The binder covers a patch where a short strand and its adjoining loop run beside a helix on the target, a META domain-containing protein from Xanthomonadaceae. Every structure and outcome here is computed, and none comes from a binding experiment.

The target sequence is: MTMPRSAGLLPLLLLVACSGAMAPDPGPTDAAADPLAQVGRWSLQGATDARGQPIAEVLPGGRALHALAFGGGRVAIEHGCNHIGGSYRIESGGWLRVGEMESTLMACEDQALMAADAAVAGLLEGRAQWRIAESYPERLVLEHDDGRSSRWVADRPPH

The starting design, a 64-residue minibinder, is: SLRALYANLPPILAQFPGEDVEITPKGDEAVVRRKPKGAPDSAAKESRHEIVDEDGKLRLVRID

Backbone model:
Amino acid sequence: MTMPRSAGLLPLLLLVACSGAMAPDPGPTDAAADPLAQVGRWSLQGATDARGQPIAEVLPGGRALHALAFGGGRVAIEHGCNHIGGSYRIESGGWLRVGEMESTLMACEDQALMAADAAVAGLLEGRAQWRIAESYPERLVLEHDDGRSSRWVADRPPH
Amino acid sequence: SLRALYANLPPILAQFPGEDVEITPKGDEAVVRRKPKGAPDSAAKESRHEIVDEDGKLRLVRID
């Protein structure tokens, strides 16, 4: 008996349900339908809250240090204090769904970077509209249901 | 959320005084990689722990 109580109503069940909705056979053409993974890595440029104000916590010391690596249904947050990652899916209608983020627990001396690790992970968890601007390098915008947004730039080699 | 998990980090780290630790949680368990501060990475050892919630405080209890 894996779920005998109302605990089965926990939000964790939402994380499990995502896989079944995408049961199309994966293949080379299906992999091409994930443009976040095709770029691979995205460097943070900034984020704003629902009122349009900068979320300074994601910029430790005023610097945007974090990057996202998408691939194999997993997203990783790089260049922080801890190793952070979670599952993701591209959903119809231009939605990105990121599951609960997992993290190692290491203290580092940079408390602002520790806070930024958590803040960036919190930006990603849940559901966001995604769009990629036609530019080089490519620019990614994520817009959450609650009005938060974040901006990222593709980690591309020089022209 | 990671913010909530990180809020429990100071009392968890207090269980390993004088050590550098990396804690990898998995469900209700964690693997703790630990070494004395200043020791080389080759001195690191791993131990398995259960994550226990005691009245809202998280604590690690060694199980190996």
């Amino acid at each position: 008996m894996t779920m005998p109580r109302s605990a089965g109503l926990l939000p964790l069940l939402l994380l499990v349900a995502c896989s079944g909705a995408m049961a199309p056979d994966p293949g080379p053409t299906d992999a091409a339908a994930d443009p976040l993974a095709q770029v691979g890595r995205w460097s943070l440029q900034g984020a704003t809250d629902a009122r349009g104000q900068p979320i300074a916590e994601v910029l430790p010391g005023g610097r945007a240090l974090h990057a996202l690596a998408f691939g194999g249904g997993r997203v990783a947050i790089e260049h922080g204090c801890n190793h952070i990652g979670g599952s993701y899916r591209i959903e119809s209608g231009g939605w990105l769904r990121v599951g609960e983020m997992e993290s190692t627990l290491m203290a580092c001396e940079d408390q602002a970077l520790m806070a930024a690790d958590a803040a960036v992970a919190g930006l990603l968890e849940g559901r966001a509209q995604w769009r990629i601007a036609e530019s080089y390098p490519e620019r990614l915008v994520l817009e959450h249901d609650d009005g938060r947004s974040s901006r990222w730039v593709a980690d591309r080699p020089p022209h | 959320s990671l913010r909530a998990l990180y809020a429990n980090l100071p009392p968890i780290l207090a269980q390993f005084p004088g050590e550098d630790v990396e804690i990898t949680p998995k469900g209700d368990e964690a693997v703790v990689r630990r070494k004395p501060k200043g020791a080389p990475d080759s001195a690191a050892k791993e131990s398995r722990h259960e994550i226990v919630d005691e009245d809202g405080k998280l604590r690690l209890v060694r199980i190996d």

The binder lays its first helix and first strand against this patch. L2 and Y6 reach toward the target's helix, while L5, L9, I23 and P25 gather around the target's L105. Every binder position discussed is numbered 26 or lower, and all higher numbers belong to the target. Each step alters the incumbent, the best design so far.

## Step 1: positions 2 and 23

Is it true that L to E at position 2, with I to N at position 23, changes binding very little? No, predicted binding deteriorates.

L2 lies against the target's I84, M101, S103, A118 and A121. I23 rests on L105 and makes a backbone hydrogen bond with it. The variant has no reliable placement on the target. Putting polar groups into these largely greasy spots is a plausible cause, though either change could be responsible.

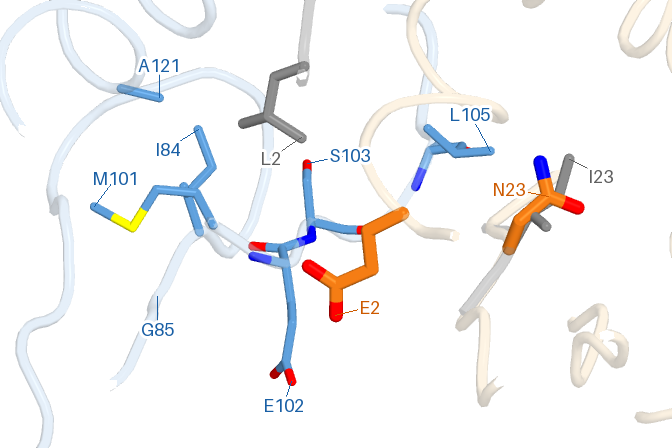
L2E and I23N, overlaid on the earlier pose near M101, S103 and L105, with old side chains gray, new ones orange and target residues blue. Dashes in these pictures mark polar contacts in a single prediction; the text follows the consensus of the predictions, so the two can differ.

## Step 2: positions 6 and 22

Does Y to V at position 6, with E to L at position 22, compromise binding? Yes, the prediction is weaker binding.

Y6 hydrogen-bonds to N82 and S103 and touches L105, M114, D117 and A118, while E22 lies on T104 and M106. The variant's position on the target is uncertain. Valine may be too short to fill the space tyrosine leaves, but its effect cannot be separated from that of L22.

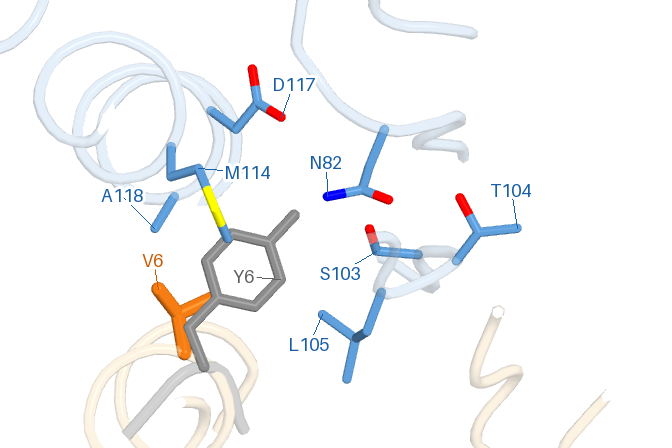
Y6V beside the target's N82, S103, M114 and A118.

## Step 3: positions 9 and 13

Is L to A at position 9, with L to I at position 13, a good idea or a bad one? A good idea: predicted affinity rises sharply.

Both residues sit on the binder's helix. A9 keeps the contact L9 had with L105, and I13 only grazes M106 and A107, where L13 pressed on A107. These contacts do not explain so large a gain, although less bulk may let the helix settle more comfortably. Both changes enter the incumbent.

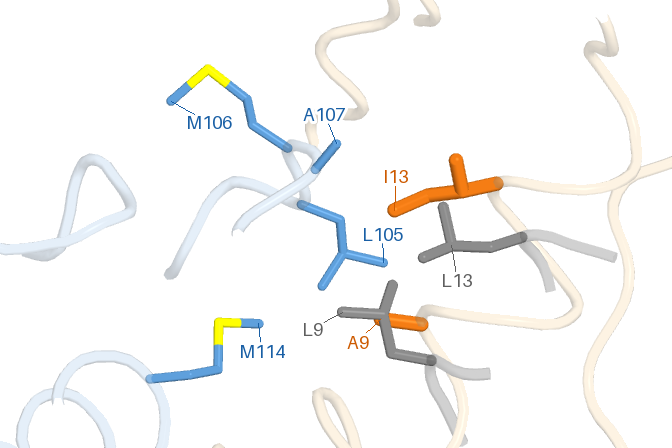
L9A and L13I near the target's L105, M106 and A107.

## Step 4: positions 2 and 21

Would L to S at position 2, with V to L at position 21, bind more weakly or more strongly than the incumbent? Much more weakly, by prediction.

Serine is small and polar, and probably cannot replace leucine against I84, M101 and A121. V21, on the binder's strand, only brushes L105, M106 and A107, and leucine adds bulk there. With no dependable structure of the complex, the blame stays shared.

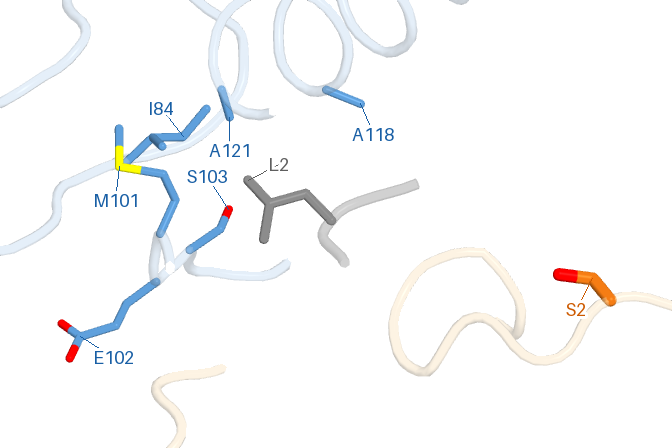
L2S, overlaid on the earlier pose among the target's I84, M101 and A121.

## Step 5: position 5

Would L to V at position 5 be worth keeping? No, computed binding declines steeply.

L5 reaches from the binder's helix to L105, and with valine no convincing complex forms. This change comes alone, so the loss is its own. Valine is shorter and branches next to the backbone, which suggests poorer reach, a less stable helix, or both.

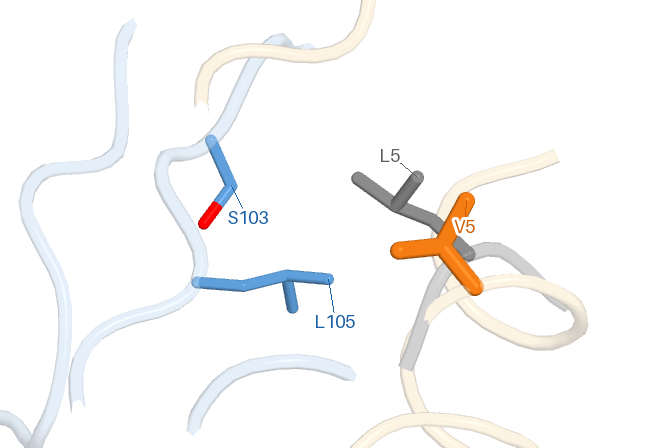
L5V beside the target's S103 and L105.

## Step 6: positions 5 and 12

Is it true that L to R at position 5, with I to Y at position 12, makes little difference? No, modelled binding deteriorates badly.

L5 and I12 both lean on L105, and the variant finds no clear seat. A charged arginine and a broad tyrosine seem poor replacements around an aliphatic side chain, though neither is tested alone.

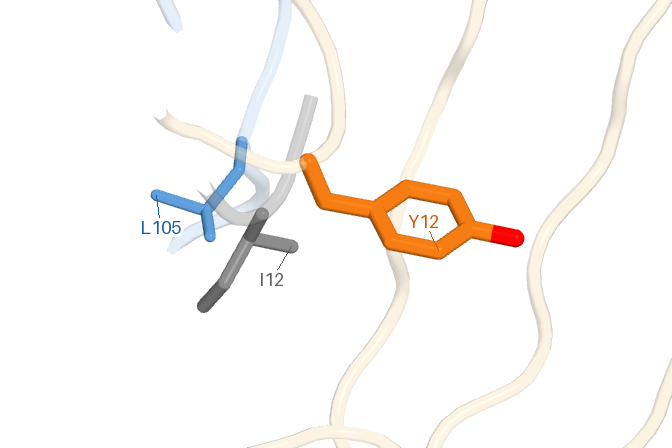
I12Y, overlaid on the earlier pose next to the target's L105.

## Step 7: position 6

Does Y to H at position 6 compromise binding? Yes, the expected loss is large.

In the incumbent, Y6 hydrogen-bonds to S103 and lies against L105, M114, D117 and A118. With histidine, the binder cannot be placed with confidence. A ring alone is evidently not enough, and this smaller, more polar one may suit the nonpolar parts of the site badly.

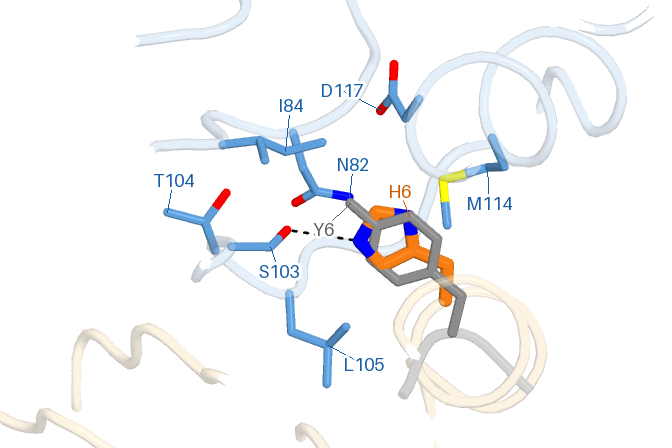
Y6H among the target's S103, L105, M114 and D117.

## Step 8: positions 6 and 24

Is Y to L at position 6, with T to V at position 24, a good idea or a bad one? A good idea: computed affinity rises.

L6 gives up the hydrogen bond to S103 and nestles against I84 and A118. V24 rests on E102, whereas T24 only skimmed T104. The whole binder shifts: R3 gains A118 and G122, and P10 gains M114, while L2 leaves I84, L5 leaves L105 and E22 leaves M106.

The tyrosine's hydrogen bond is therefore dispensable in this arrangement. Nonpolar packing may compensate, and valine generally suits a strand, but neither change can claim the credit alone. Both are carried forward.

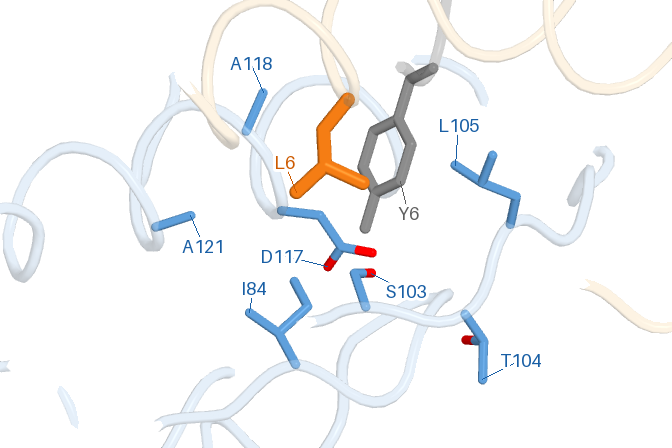
Y6L near the target's I84, S103 and A118.

## Step 9: positions 12 and 26

Would I to W at position 12, with K to H at position 26, bind more weakly or more strongly? Far more weakly, according to the prediction.

I12 now has only a light touch on L105, and K26 forms a salt bridge with E100. The variant has no trustworthy pose. Histidine, shorter and mostly uncharged, would struggle to keep that bridge, and tryptophan may crowd its surroundings.

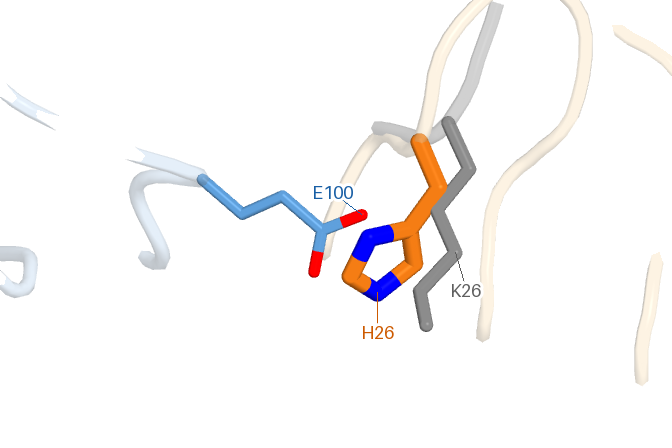
K26H, overlaid on the earlier pose beside the target's E100.

## Step 10: positions 6 and 13

Would L to V at position 6, with I to L at position 13, be worth adopting? No, predicted binding falls a long way.

L6 meets I84 and A118, and I13 now lies across L105, M106 and A107. Although both replacements are hydrophobic, the binder's placement becomes doubtful. Valine at position 6 also accompanied the loss in step 2, which hints at insufficient reach without proving it.

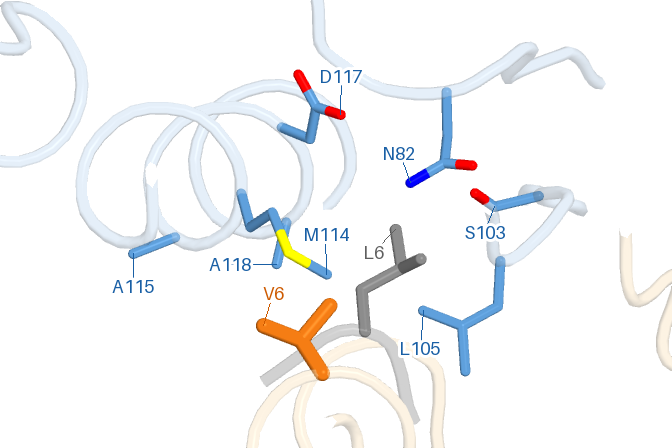
L6V near the target's N82, S103 and A118.

## Step 11: positions 13 and 26

Is it true that I to L at position 13, with K to R at position 26, hardly affects binding? No, computed binding is much poorer.

Leucine matches the size of I13 on the target's loop, and arginine keeps the positive charge facing E100. Even so, no credible complex emerges. Shape may matter at one or both positions, but the contacts cannot say which.

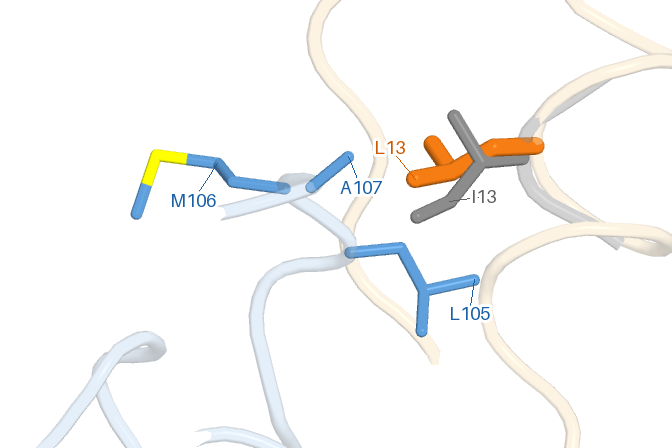
I13L, overlaid on the earlier pose against the target's L105, M106 and A107.

## Step 12: positions 12 and 23

Does I to L at position 12, with I to T at position 23, compromise binding? Yes, severely, in the prediction.

I12 brushes L105. I23 sits firmly on it, with its backbone now hydrogen-bonded to S103. The variant's binding mode is unresolved. Threonine could still make a backbone bond but offers less nonpolar surface to L105, a possible cause alongside the altered shape at position 12.

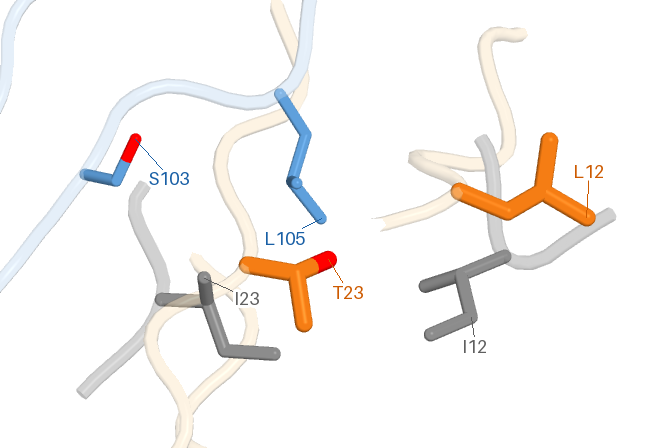
I23T and I12L, overlaid on the earlier pose near the target's S103 and L105.

## Step 13: position 24

Is V to I at position 24 a good idea or a bad one? A bad idea: predicted binding drops.

Both side chains rest on E102, so the contacts offer no explanation. The extra carbon may simply have little to gain beside a charged residue.

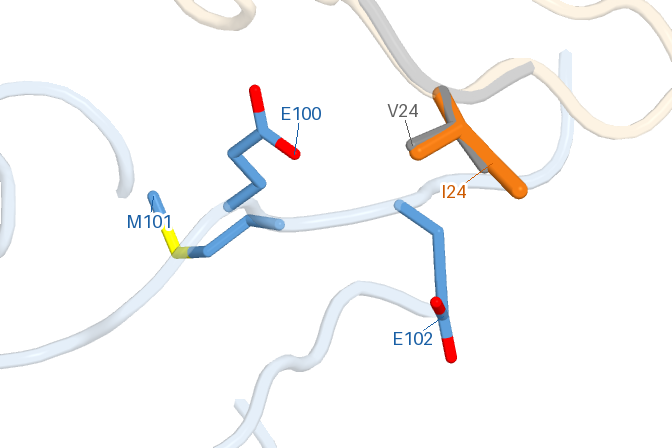
V24I next to the target's E100, M101 and E102.

## Step 14: positions 2 and 9

Would L to V at position 2, with A to V at position 9, bind more weakly or more strongly? Much more weakly, as modelled.

V2 keeps M101 and S103 and adds E102, but loses the backbone hydrogen bond L2 made to E125. V9 presses on L105 and A107, where A9 lightly touched L105 and M114. L5 and L6 gain contacts, yet P10 leaves M114, I13 leaves L105, and V21 loses its backbone bond to L105. Extra bulk at position 9 may lever the helix away, which would fit step 3, though V2 could contribute too.

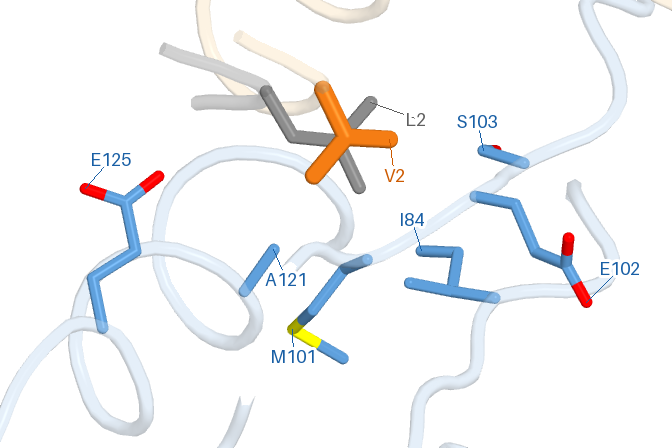
L2V near the target's M101, E102, S103 and E125.

## Step 15: positions 6 and 22

Would L to N at position 6, with E to N at position 22, be worth keeping? No, expected binding declines greatly.

L6 lies on I84 and A118, and E22 on T104. The variant cannot be docked convincingly. Asparagine is close to leucine in size, but its amide is probably costly to bury against those nonpolar partners. The role of N22 is unknown.

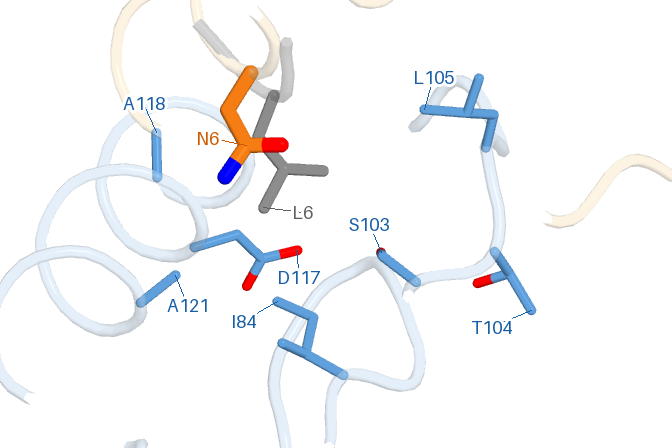
L6N, overlaid on the earlier pose near the target's I84 and A118.

## Step 16: positions 6 and 22

Is it true that L to I at position 6, with E to D at position 22, leaves binding much the same? No, predicted binding deteriorates markedly.

I6 keeps I84 and A118 and adds S103 and D117, while D22 stays on T104. L2 gains E102 and I12 gains L105, but R3 loses G122. These contacts do not account for the loss. Isoleucine's early branch may fit the helix less well, or the shorter acid may be at fault.

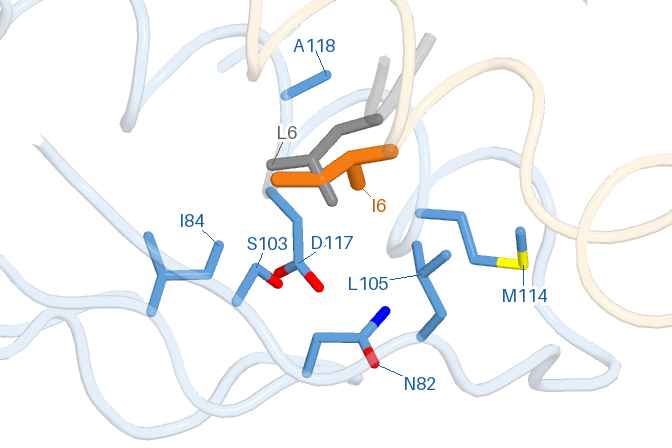
L6I among the target's I84, S103, D117 and A118.

## Step 17: position 25

Does P to V at position 25 compromise binding? It does not; predicted binding strengthens.

P25 only grazes M101, whereas V25 lies against S103 and forms a backbone hydrogen bond with it. Proline lacks the backbone NH that strands use to pair, so supplying one is a likely reason for the gain. R3 also gains E125, L6 gains N82 and A9 settles on L105, while I13 and V21 let go of L105, including V21's backbone bond. The change is kept.

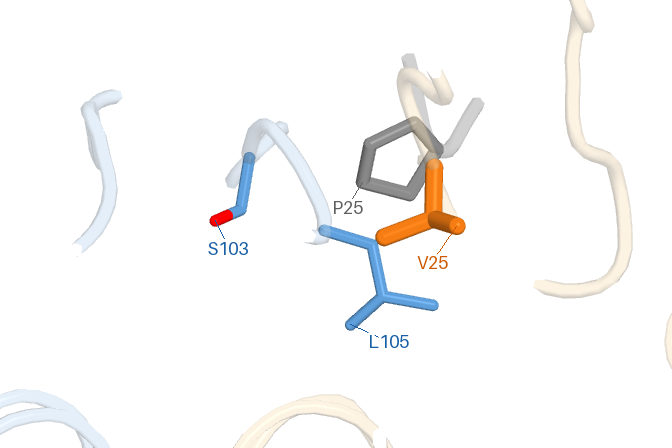
P25V beside the target's S103 and L105, with the old binder overlaid on the new pose.

## What the predictions favor

The best design overall carries L6, A9, I13, V24 and V25 as its changes. Its interface is confidently modelled, and its predicted binding is far better than that of the starting design.

Its sequence is: SLRALLANAPPIIAQFPGEDVEIVVKGDEAVVRRKPKGAPDSAAKESRHEIVDEDGKLRLVRID

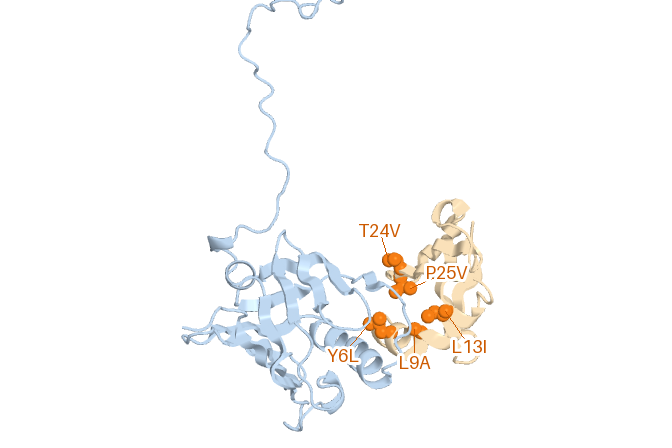
The final complex, with the target pale blue, the binder pale orange and side chains that differ from the start as orange spheres.

The predictions favor a binder strand that pairs with the target's backbone, with I23 bonded to L105 and V25, free of proline's restriction, bonded to S103. Valine is preferred to isoleucine at position 24, and K26 lies beside the acidic E100 and E102.

On the helix, they favor leucine at position 2 against M101 and S103, and leucine at position 6 against N82, I84 and A118, with R3 reaching A118, G122 and E125. The target's L105 is best surrounded by a small A9 and the aliphatic I12 and I23, while P10 and I13 cover M106, A107 and M114 between them. Leucine also remains the choice at position 5, though it is not among the final contacts.

The predictions disfavor small polar or charged residues at positions 2, 6 and 23, large aromatics at position 12, and valine at positions 2, 5, 6 and 9. Most of these warnings come from paired changes and are tentative. Even swaps among leucine, isoleucine and valine often lower predicted binding, so this surface appears to want a particular shape as well as a hydrophobic side chain.